# A helical minibinder on the strands of a CBM56 domain

The surface this binder covers is a stretch of β-strands and adjoining loops, where tyrosines and an isoleucine lie among glutamines and asparagines. It belongs to a CBM56 domain-containing protein from Reticulibacter mediterranei. The binder has 90 residues and meets the target mainly with the first two of its three helices.

Target sequence: MLVDYVRAYTSGGSGGTTPTPTPTSGGSCTGTFTQGVVSASSTSALPWFKPCGWTAGYVILHYITPNVSQQNVYMTYNSGNARWEYTVSNINAGQVLQYQFTYQQNGLQYDTGWYSWTHP

Starting binder sequence: SLEEDIEIAEQVLLNLAAQAKSPEQFERRAEGFWGKRAQIHLFDLGQALERASSDEEARRIARRYARDYRELRRHHEEIKEALIELLRRQ

This is the structural model for those sequences.
Amino acid sequence: MLVDYVRAYTSGGSGGTTPTPTPTSGGSCTGTFTQGVVSASSTSALPWFKPCGWTAGYVILHYITPNVSQQNVYMTYNSGNARWEYTVSNINAGQVLQYQFTYQQNGLQYDTGWYSWTHP
Amino acid sequence: SLEEDIEIAEQVLLNLAAQAKSPEQFERRAEGFWGKRAQIHLFDLGQALERASSDEEARRIARRYARDYRELRRHHEEIKEALIELLRRQ
């Protein structure tokens, strides 16, 4: 739902800035990107997307949990971790997060396959 | 929100313009981006309609999404055309 974007994507907003600061781009990457999920809390998860040596124009997370039908959200670039992140709430121990990325690399748009992660 | 989506789209279009080698390349990439936005908008409409509790609610949802779609497309075209013009002057 687009409502999650009510928090202003201003010209200076975290998700809206071109990642122009000197990112520590993915030093040991061997492919196009890396990705994963970390537990953000007992009821939330943090999927992430990390370009290997390039800067994404945008990254969109598509996700499904047992508690919500598919959501499509812009991810936010975290310069401290040099990766795109989004916190998914309402996912409890034993529940599966299904997720997919759409990313823009050098002006072209790509979709990944679907991944799964089980909340510990 | 519509305003938030518009702001994100502006930043994306600016980035695409900065990366583009020609106005034609920019336009092709901008249309690809619009295609994904339109796909998501229509997907979200479908989900909202599935949750509607009455025909009247479904009609209200469809009208809202149709209005938003038109505004999003109109804004996309305005920014895209402005950036094409800027690229042609380079």
């Amino acid at each position: 739902m687009l409502v999650d974007y009510v928090r202003a994507y201003t010209s200076g907003g975290s998700g809206g800035t071109t990642p122009t600061p000197t990112p520590t781009s993915g030093g040991s990457c061997t492919g196009t990107f890396t990705q994963g999920v970390v537990s953000a809390s007992s009821t939330s998860a943090l999927p992430w997307f990390k370009p290997c040596g390039w800067t994404a124009g945008y990254v969109i997370l598509h996700y499904i949990t047992p508690n919500v039908s598919q959501q499509n959200v812009y991810m936010t670039y975290n310069s401290g971790n040099a990766r795109w992140e989004y916190t998914v709430s309402n996912i409890n121990a034993g529940q599966v997060l299904q997720y997919q990325f759409t990313y823009q690399q050098n002006g072209l748009q790509y979709d990944t396959g679907w991944y799964s992660w089980t909340h510990p | 929100s519509l305003e938030e989506d518009i702001e994100i789209a502006e930043q994306v279009l600016l980035n695409l313009a900065a990366q583009a080698k020609s106005p034609e390349q920019f336009e092709r990439r901008a249309e690809g981006f619009w295609g994904k936005r339109a796909q998501i908008h229509l997907f979200d409409l479908g989900q909202a309609l599935e949750r509607a509790s009455s025909d009247e609610e479904a009609r209200r949802i469809a009208r809202r999404y149709a209005r938003d779609y038109r505004e999003l497309r109109r804004h996309h075209e305005e920014i895209k055309e402005a950036l094409i013009e800027l690229l042609r002057r380079q």

All structures here are computed, and the effect of each mutation is inferred from how a structure prediction model rates the interface, with nothing measured. Each mutant is built on the best design so far, the incumbent, and compared with it. Mutations are always in the binder.

## Helix 2 across the target's face

Asp44→Arg replaces a short, acidic side chain that hydrogen bonds to the target's Asn72. By the model, this mutant is less likely to bind, so the starting design stays. The binder can no longer be placed with confidence. Losing the hydrogen bond while adding a bulky guanidinium group may be responsible, but there is no reliable structure to check.

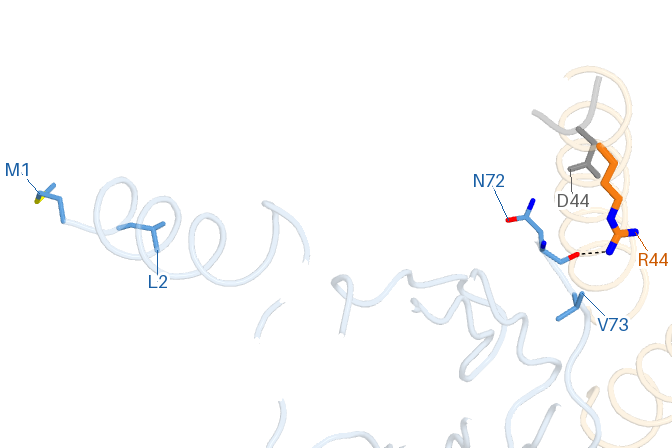
Asp44→Arg near the target's Asn72 and Val73, with the old side chain in gray, the new one in orange and target residues in blue. In every panel, a dashed line is a polar contact in that particular model; the text counts only contacts that most of the models share.

Arg37→Gln shortens and neutralizes a residue that only grazes the target's Tyr74. The modelled likelihood of binding is about the same, and Arg37 is retained. The binder moves, and the glutamine hydrogen bonds to Tyr74. An exposed hydrogen bond often gains little, since both partners could bond to water instead.

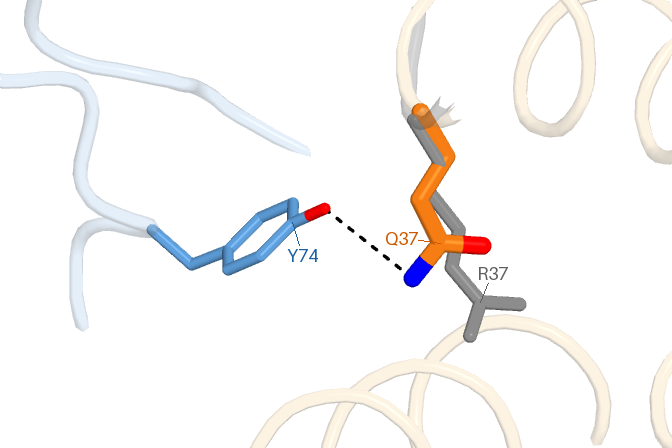
Arg37→Gln beside the target's Tyr74, with the old binder laid onto the new pose.

Lys36→Trp alters a residue that lies against the target's Thr102 and Gln109 and forms a salt bridge with its Asp111. The model finds the mutant less likely to bind, and it is dropped. No dependable arrangement of the two chains emerges. A rigid indole may not fit where a slender lysine does, and it cannot pair with a charge.

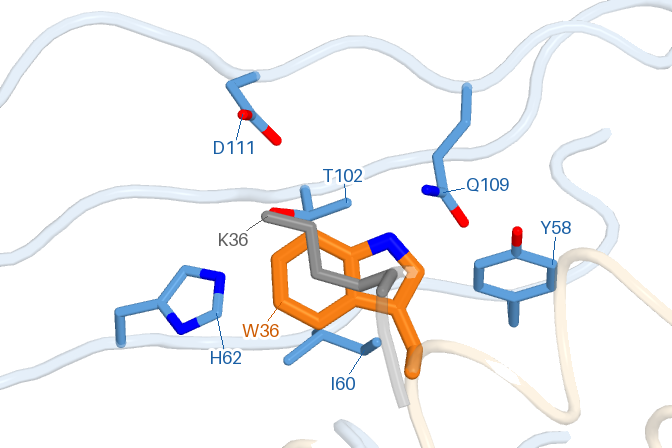
Lys36→Trp among the target's Ile60, Thr102, Gln109 and Asp111.

Arg29→Trp changes the side chain resting on the target's loop residues Asn106 and Gly107. This mutant is more likely to bind, by the model, and becomes the incumbent. Tryptophan covers the same residues, while the binder adjusts and its Leu14 meets the target's Tyr9. Glycine leaves the loop's backbone exposed, which plausibly suits a flat ring better than a flexible, charged chain.

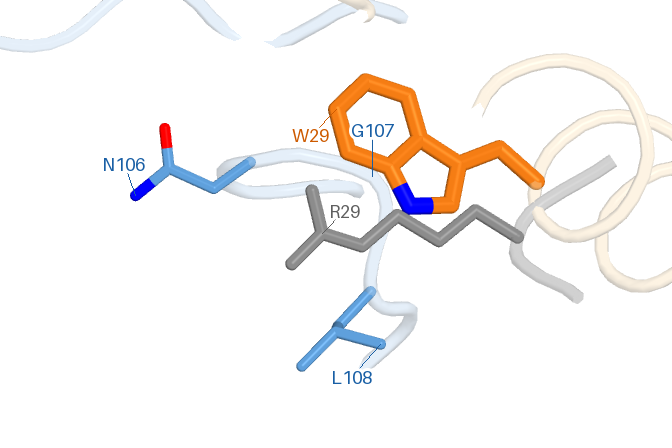
Arg29→Trp at the target's Asn106, Gly107 and Leu108.

## Helix 1, the target's tyrosines and the periphery

Gln19→Ile, in helix 1, replaces a residue that brushes the target's Thr55, Ala56, Gly57 and Gln104. Binding is less likely by the model, so the mutation is discarded. In the altered pose, isoleucine still only skims Thr55, Gly57 and Gln104. It appears to give up a polar group without gaining a snug fit.

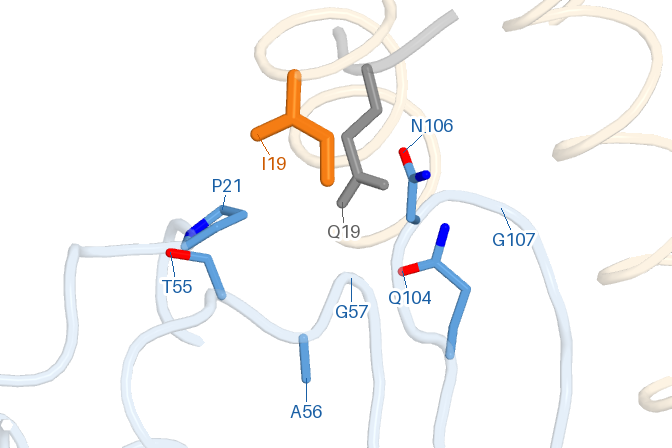
Gln19→Ile near the target's Thr55, Ala56, Gly57 and Gln104.

Next door, Ala18→Ile enlarges a residue with no consistent target contact. The model rates this mutant less likely to bind, and alanine stays. Yet the isoleucine reaches the target's Val6, and the binder's Leu86 picks up the target's Leu2. These added contacts do not explain the decline, although isoleucine's weaker preference for helices could contribute.

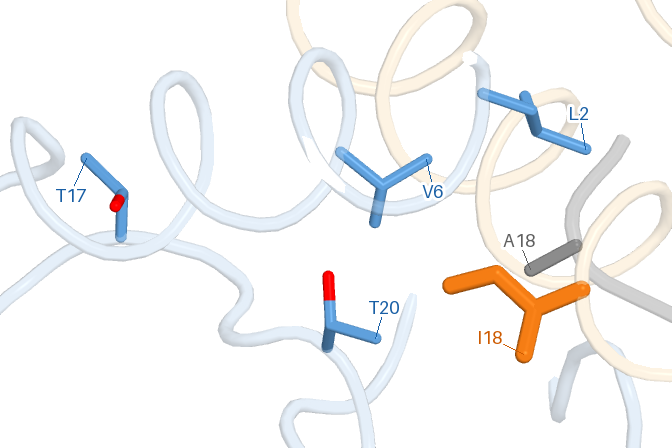
Ala18→Ile with the target's Leu2 and Val6.

Phe33→Tyr adds a hydroxyl to a helix 2 ring that sits against the target's Tyr58 and Tyr74. The mutant is about as likely to bind as the incumbent, by the model, and is not adopted. Tyrosine keeps both partners, suggesting that the ring does the work and the hydroxyl is merely tolerated.

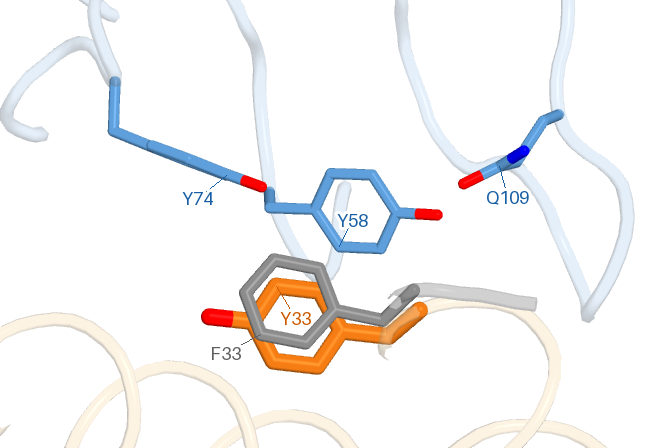
Phe33→Tyr with the target's Tyr58, Tyr74 and Gln109.

Leu86→Ala trims a helix 3 residue that has no lasting contact with the target in the incumbent. The prediction is essentially unchanged, and leucine remains. Alanine makes only glancing contact with the target's Val6 and Thr10, so this position seems to contribute little to the interface.

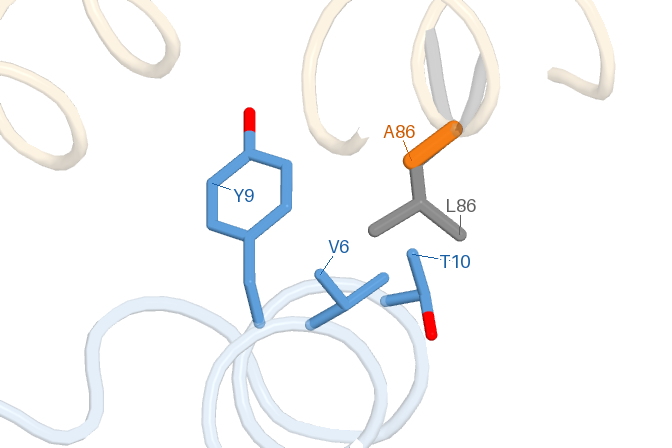
Leu86→Ala near the target's Val6, Tyr9 and Thr10, with the old binder laid onto the new pose.

## The target's Gln70 and Gln104

Phe43→Ile removes the helix 2 ring that lies on the target's Gln70. By the model, the mutant is far less likely to bind, and it is rejected. The prediction gives no trustworthy placement for the binder. Both side chains are hydrophobic, so shape is the likely issue: a ring can lie flat along a glutamine as a short, branched chain cannot.

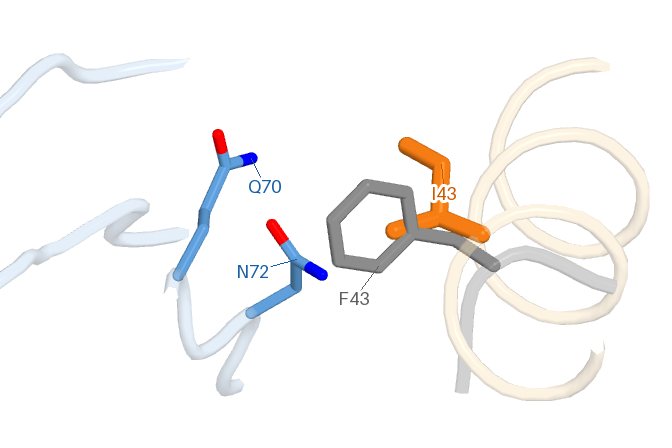
Phe43→Ile by the target's Gln70 and Asn72.

Phe43→Leu puts a different aliphatic side chain in place of that same ring on Gln70. This mutant is also far less likely to bind, by the model, and Phe43 stays. Leucine leaves Gln70 and just brushes the target's Asn72. As the binder moves, its Gly32 gains a backbone hydrogen bond to the target's Gln109, but its Lys36 leaves Gln109 and its Gln47 loses a hydrogen bond to the target's Ser69. The ring probably helps hold the whole helix in position.

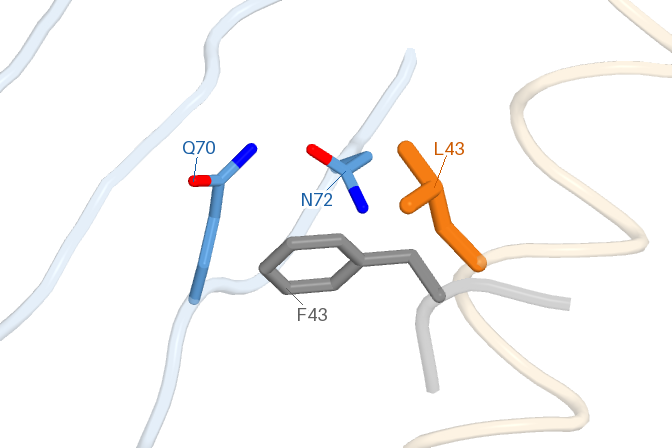
Phe43→Leu by the target's Gln70 and Asn72.

Leu16→Arg places a charge in helix 1, where leucine presses against the target's Gln104. The modelled likelihood of binding falls steeply, and the incumbent stands. The model cannot settle on how the chains meet. A polar partner does not necessarily call for a polar residue, since glutamine also has a hydrocarbon stem that leucine can cover.

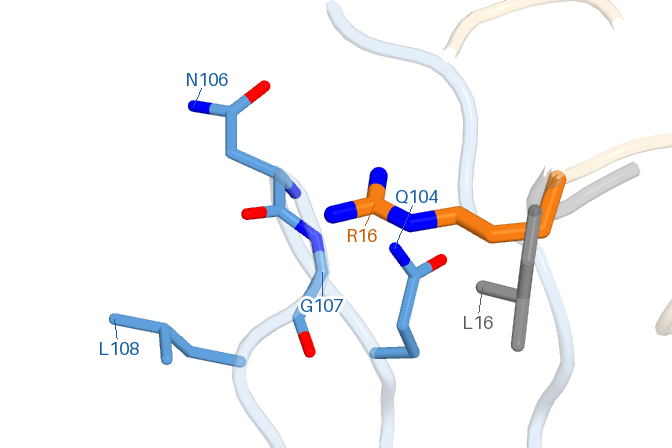
Leu16→Arg near the target's Gln104, Asn106 and Gly107, with the mutant laid onto the earlier design's pose.

Leu16→Lys swaps the same Gln104 contact for a slimmer positive side chain. The model again finds binding far less likely, so Leu16 is kept. This complex is also too uncertain to interpret. Together, the two mutants suggest that the site needs compact hydrophobic contact, or that it cannot accommodate a positive charge.

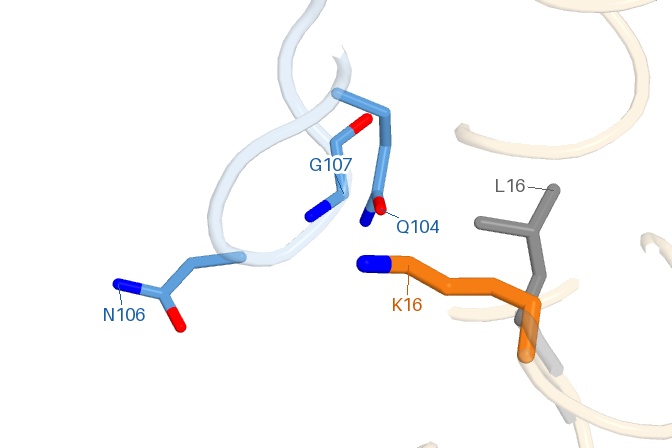
Leu16→Lys near the target's Gln104, Asn106 and Gly107, with the mutant laid onto the earlier design's pose.

## Around Tyr74 and along the rim

Leu14→Glu makes an acidic residue of the helix 1 leucine that touches the target's Tyr9. The mutant is more likely to bind, by the model, and takes over as incumbent, carrying Trp29 with it. Glutamate has no regular target contact, and in the adjusted pose the binder's Lys36 loses its salt bridge to the target's Asp111. The contacts do not account for the gain, though glutamate may simply suit an exposed helix surface. That salt bridge is evidently dispensable here, so its loss alone is unlikely to explain the result for Lys36→Trp.

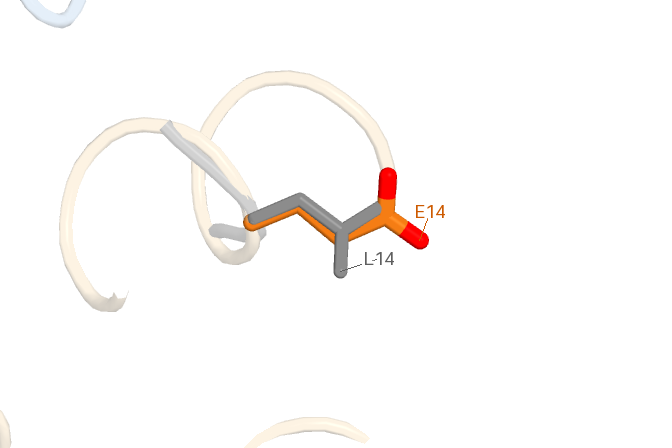
Leu14→Glu, with the old binder laid onto the new pose and no target residue close enough to be drawn.

Arg37→Phe returns to the helix 2 residue that lightly touches the target's Tyr74. The model judges this mutant more likely to bind, and Phe37 joins Trp29 and Glu14 in the incumbent. The new ring settles against Tyr74, although the binder's Lys36 slips off the target's Gln109 as the chains readjust. Covering the tyrosine with an aromatic ring seems to be worth more than the hydrogen bond glutamine offered earlier.

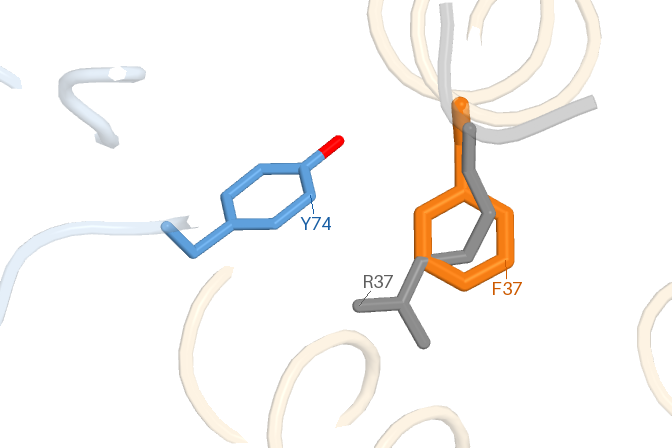
Arg37→Phe beside the target's Tyr74.

Gly35→Ala adds a methyl group at a helix 2 position that does not reliably touch the target. By the model, binding is neither more nor less likely, and glycine stays. The binder repositions, but alanine finds no steady partner either. Alanine generally stabilizes helices relative to glycine, but no such benefit shows in this prediction.

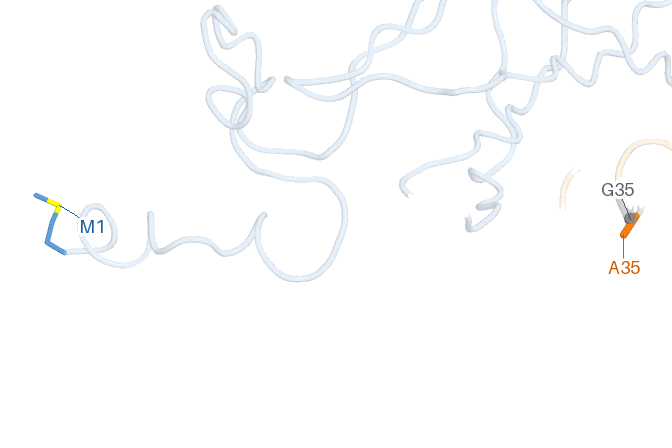
Gly35→Ala with the target's Met1.

Phe43→Tyr gives a hydroxyl to the ring on the target's Gln70. The modelled chance of binding holds roughly level, so the incumbent keeps phenylalanine. Tyrosine stays on Gln70 despite some movement of the binder. Set beside the isoleucine and leucine mutants, this supports the inference that position 43 needs an aromatic ring.

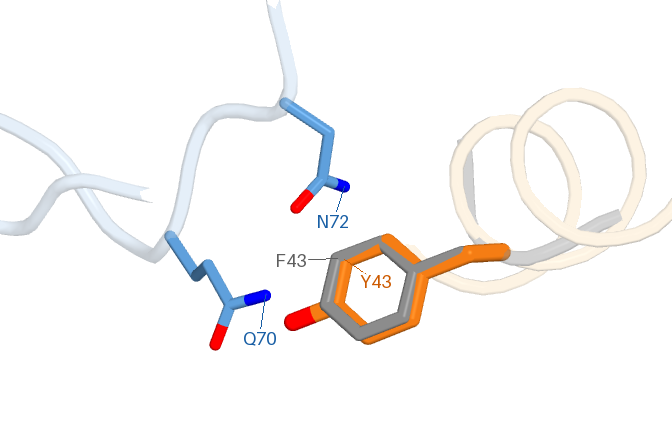
Phe43→Tyr by the target's Gln70 and Asn72, with the old binder laid onto the new pose.

Gly32→Tyr introduces a large side chain where helix 2 makes only faint contact with the target's Gln109. This mutant is less likely to bind, according to the model, and is set aside. Tyrosine lies against the target's Leu108 and Gln109, and the binder's Lys36 regains Gln109 in a changed pose. The extra contacts leave the result unexplained; perhaps glycine allows a close approach that the ring disturbs.

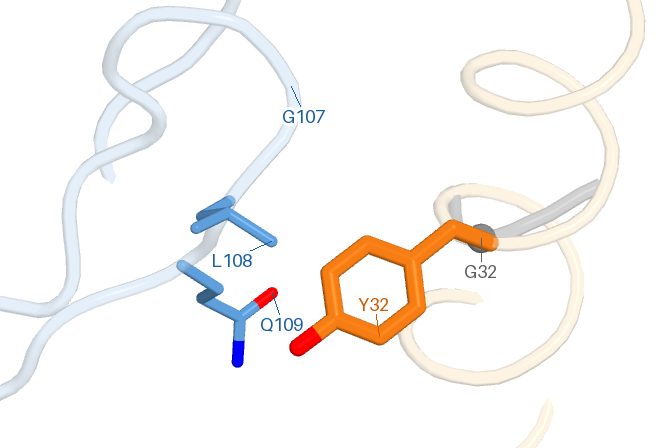
Gly32→Tyr at the target's Gly107, Leu108 and Gln109, with the old binder laid onto the new pose.

Asp44→Lys reverses the charge of a residue that by now only grazes the target's Asn72. The model sees about the same likelihood of binding, and Asp44 remains. Lysine touches Asn72 just as lightly, while the binder moves and its Lys36 returns to the target's Gln109. Positive charge is therefore tolerated here. The earlier arginine may have cost more because it is bulkier, or because Asp44 still had a hydrogen bond to lose.

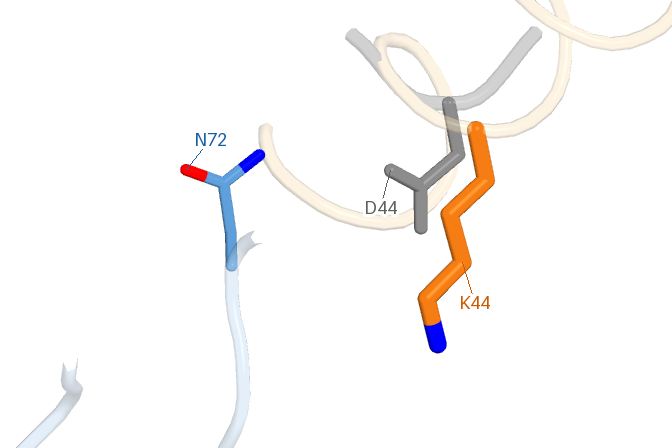
Asp44→Lys beside the target's Asn72.

Gln19→Leu replaces a helix 1 side chain that now hydrogen bonds to the backbone of the target's Thr55. By the model, the mutant is more likely to bind, and it becomes the incumbent. Leucine rests against Thr55, and as the binder resettles, its Val12 gains contact with the target's Tyr74. Leucine branches farther from the backbone than isoleucine and suits helices better, which may explain their different results. The two were made in different incumbents, however, so the comparison is imperfect.

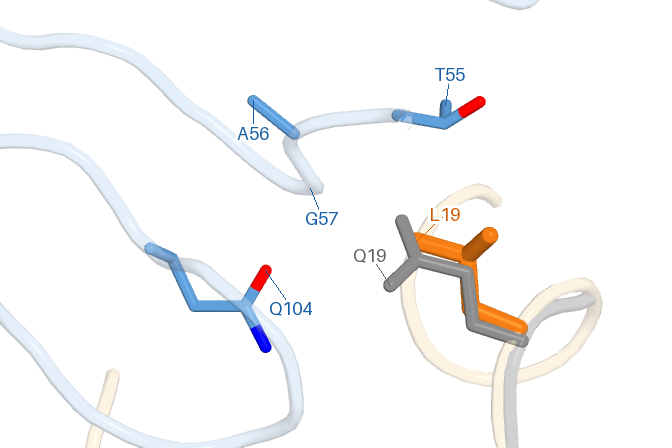
Gln19→Leu near the target's Thr55, Ala56, Gly57 and Gln104, with the old binder laid onto the new pose.

## The whole interface

The best design overall carries Leu14→Glu, Gln19→Leu, Arg29→Trp and Arg37→Phe. By the model, it is far more likely to bind than the starting design, and its interface is predicted with confidence.

Final binder sequence: SLEEDIEIAEQVLENLAALAKSPEQFERWAEGFWGKFAQIHLFDLGQALERASSDEEARRIARRYARDYRELRRHHEEIKEALIELLRRQ

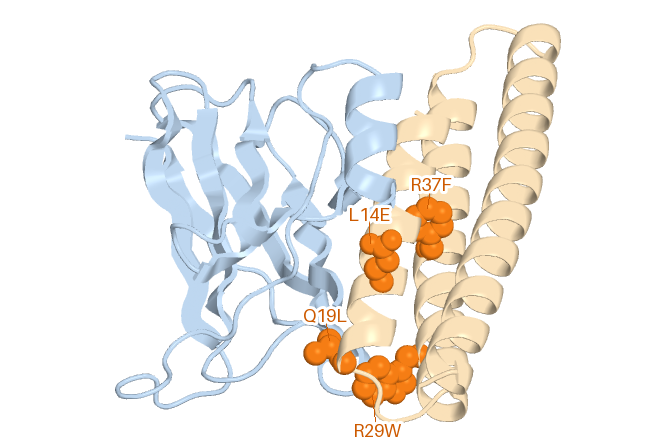
The final complex, with the target in pale blue, the binder in pale orange and the side chains that differ from the start as orange spheres.

The predictions favor a hydrophobic center over the target's Tyr58, Ile60 and Tyr74, supplied by the binder's Ile8, Val12, Phe33, Phe37 and Ile40, with tyrosine also acceptable at 33. Around it, they favor an aromatic ring at binder position 43 on Gln70, tryptophan at 29 on Asn106 and Gly107, and leucines at 16 and 19 on Gln104 and Thr55. The positions most sensitive to the mutations tried are 16 and 43.

The slender Lys36 is preferred over tryptophan and ends up against the target's Ile60 and Gln109, where the binder's Gly32 adds a backbone hydrogen bond. The binder's Asn15 hydrogen bonds to the target's Gly57, and its Gln47 to Ser69 and Gln70, though neither residue is tested by mutation. Glutamate is favored over leucine at 14, while positions 35 and 86 seem indifferent to alanine.

The predictions argue against aliphatic replacements at 43, positive charge at 16, bulky rings at 32 and 36, isoleucine at 18 and 19, and arginine at 44 when it displaces a hydrogen bond. Above all, they favor rings and leucines that fit closely on this face, including over its polar side chains and loops.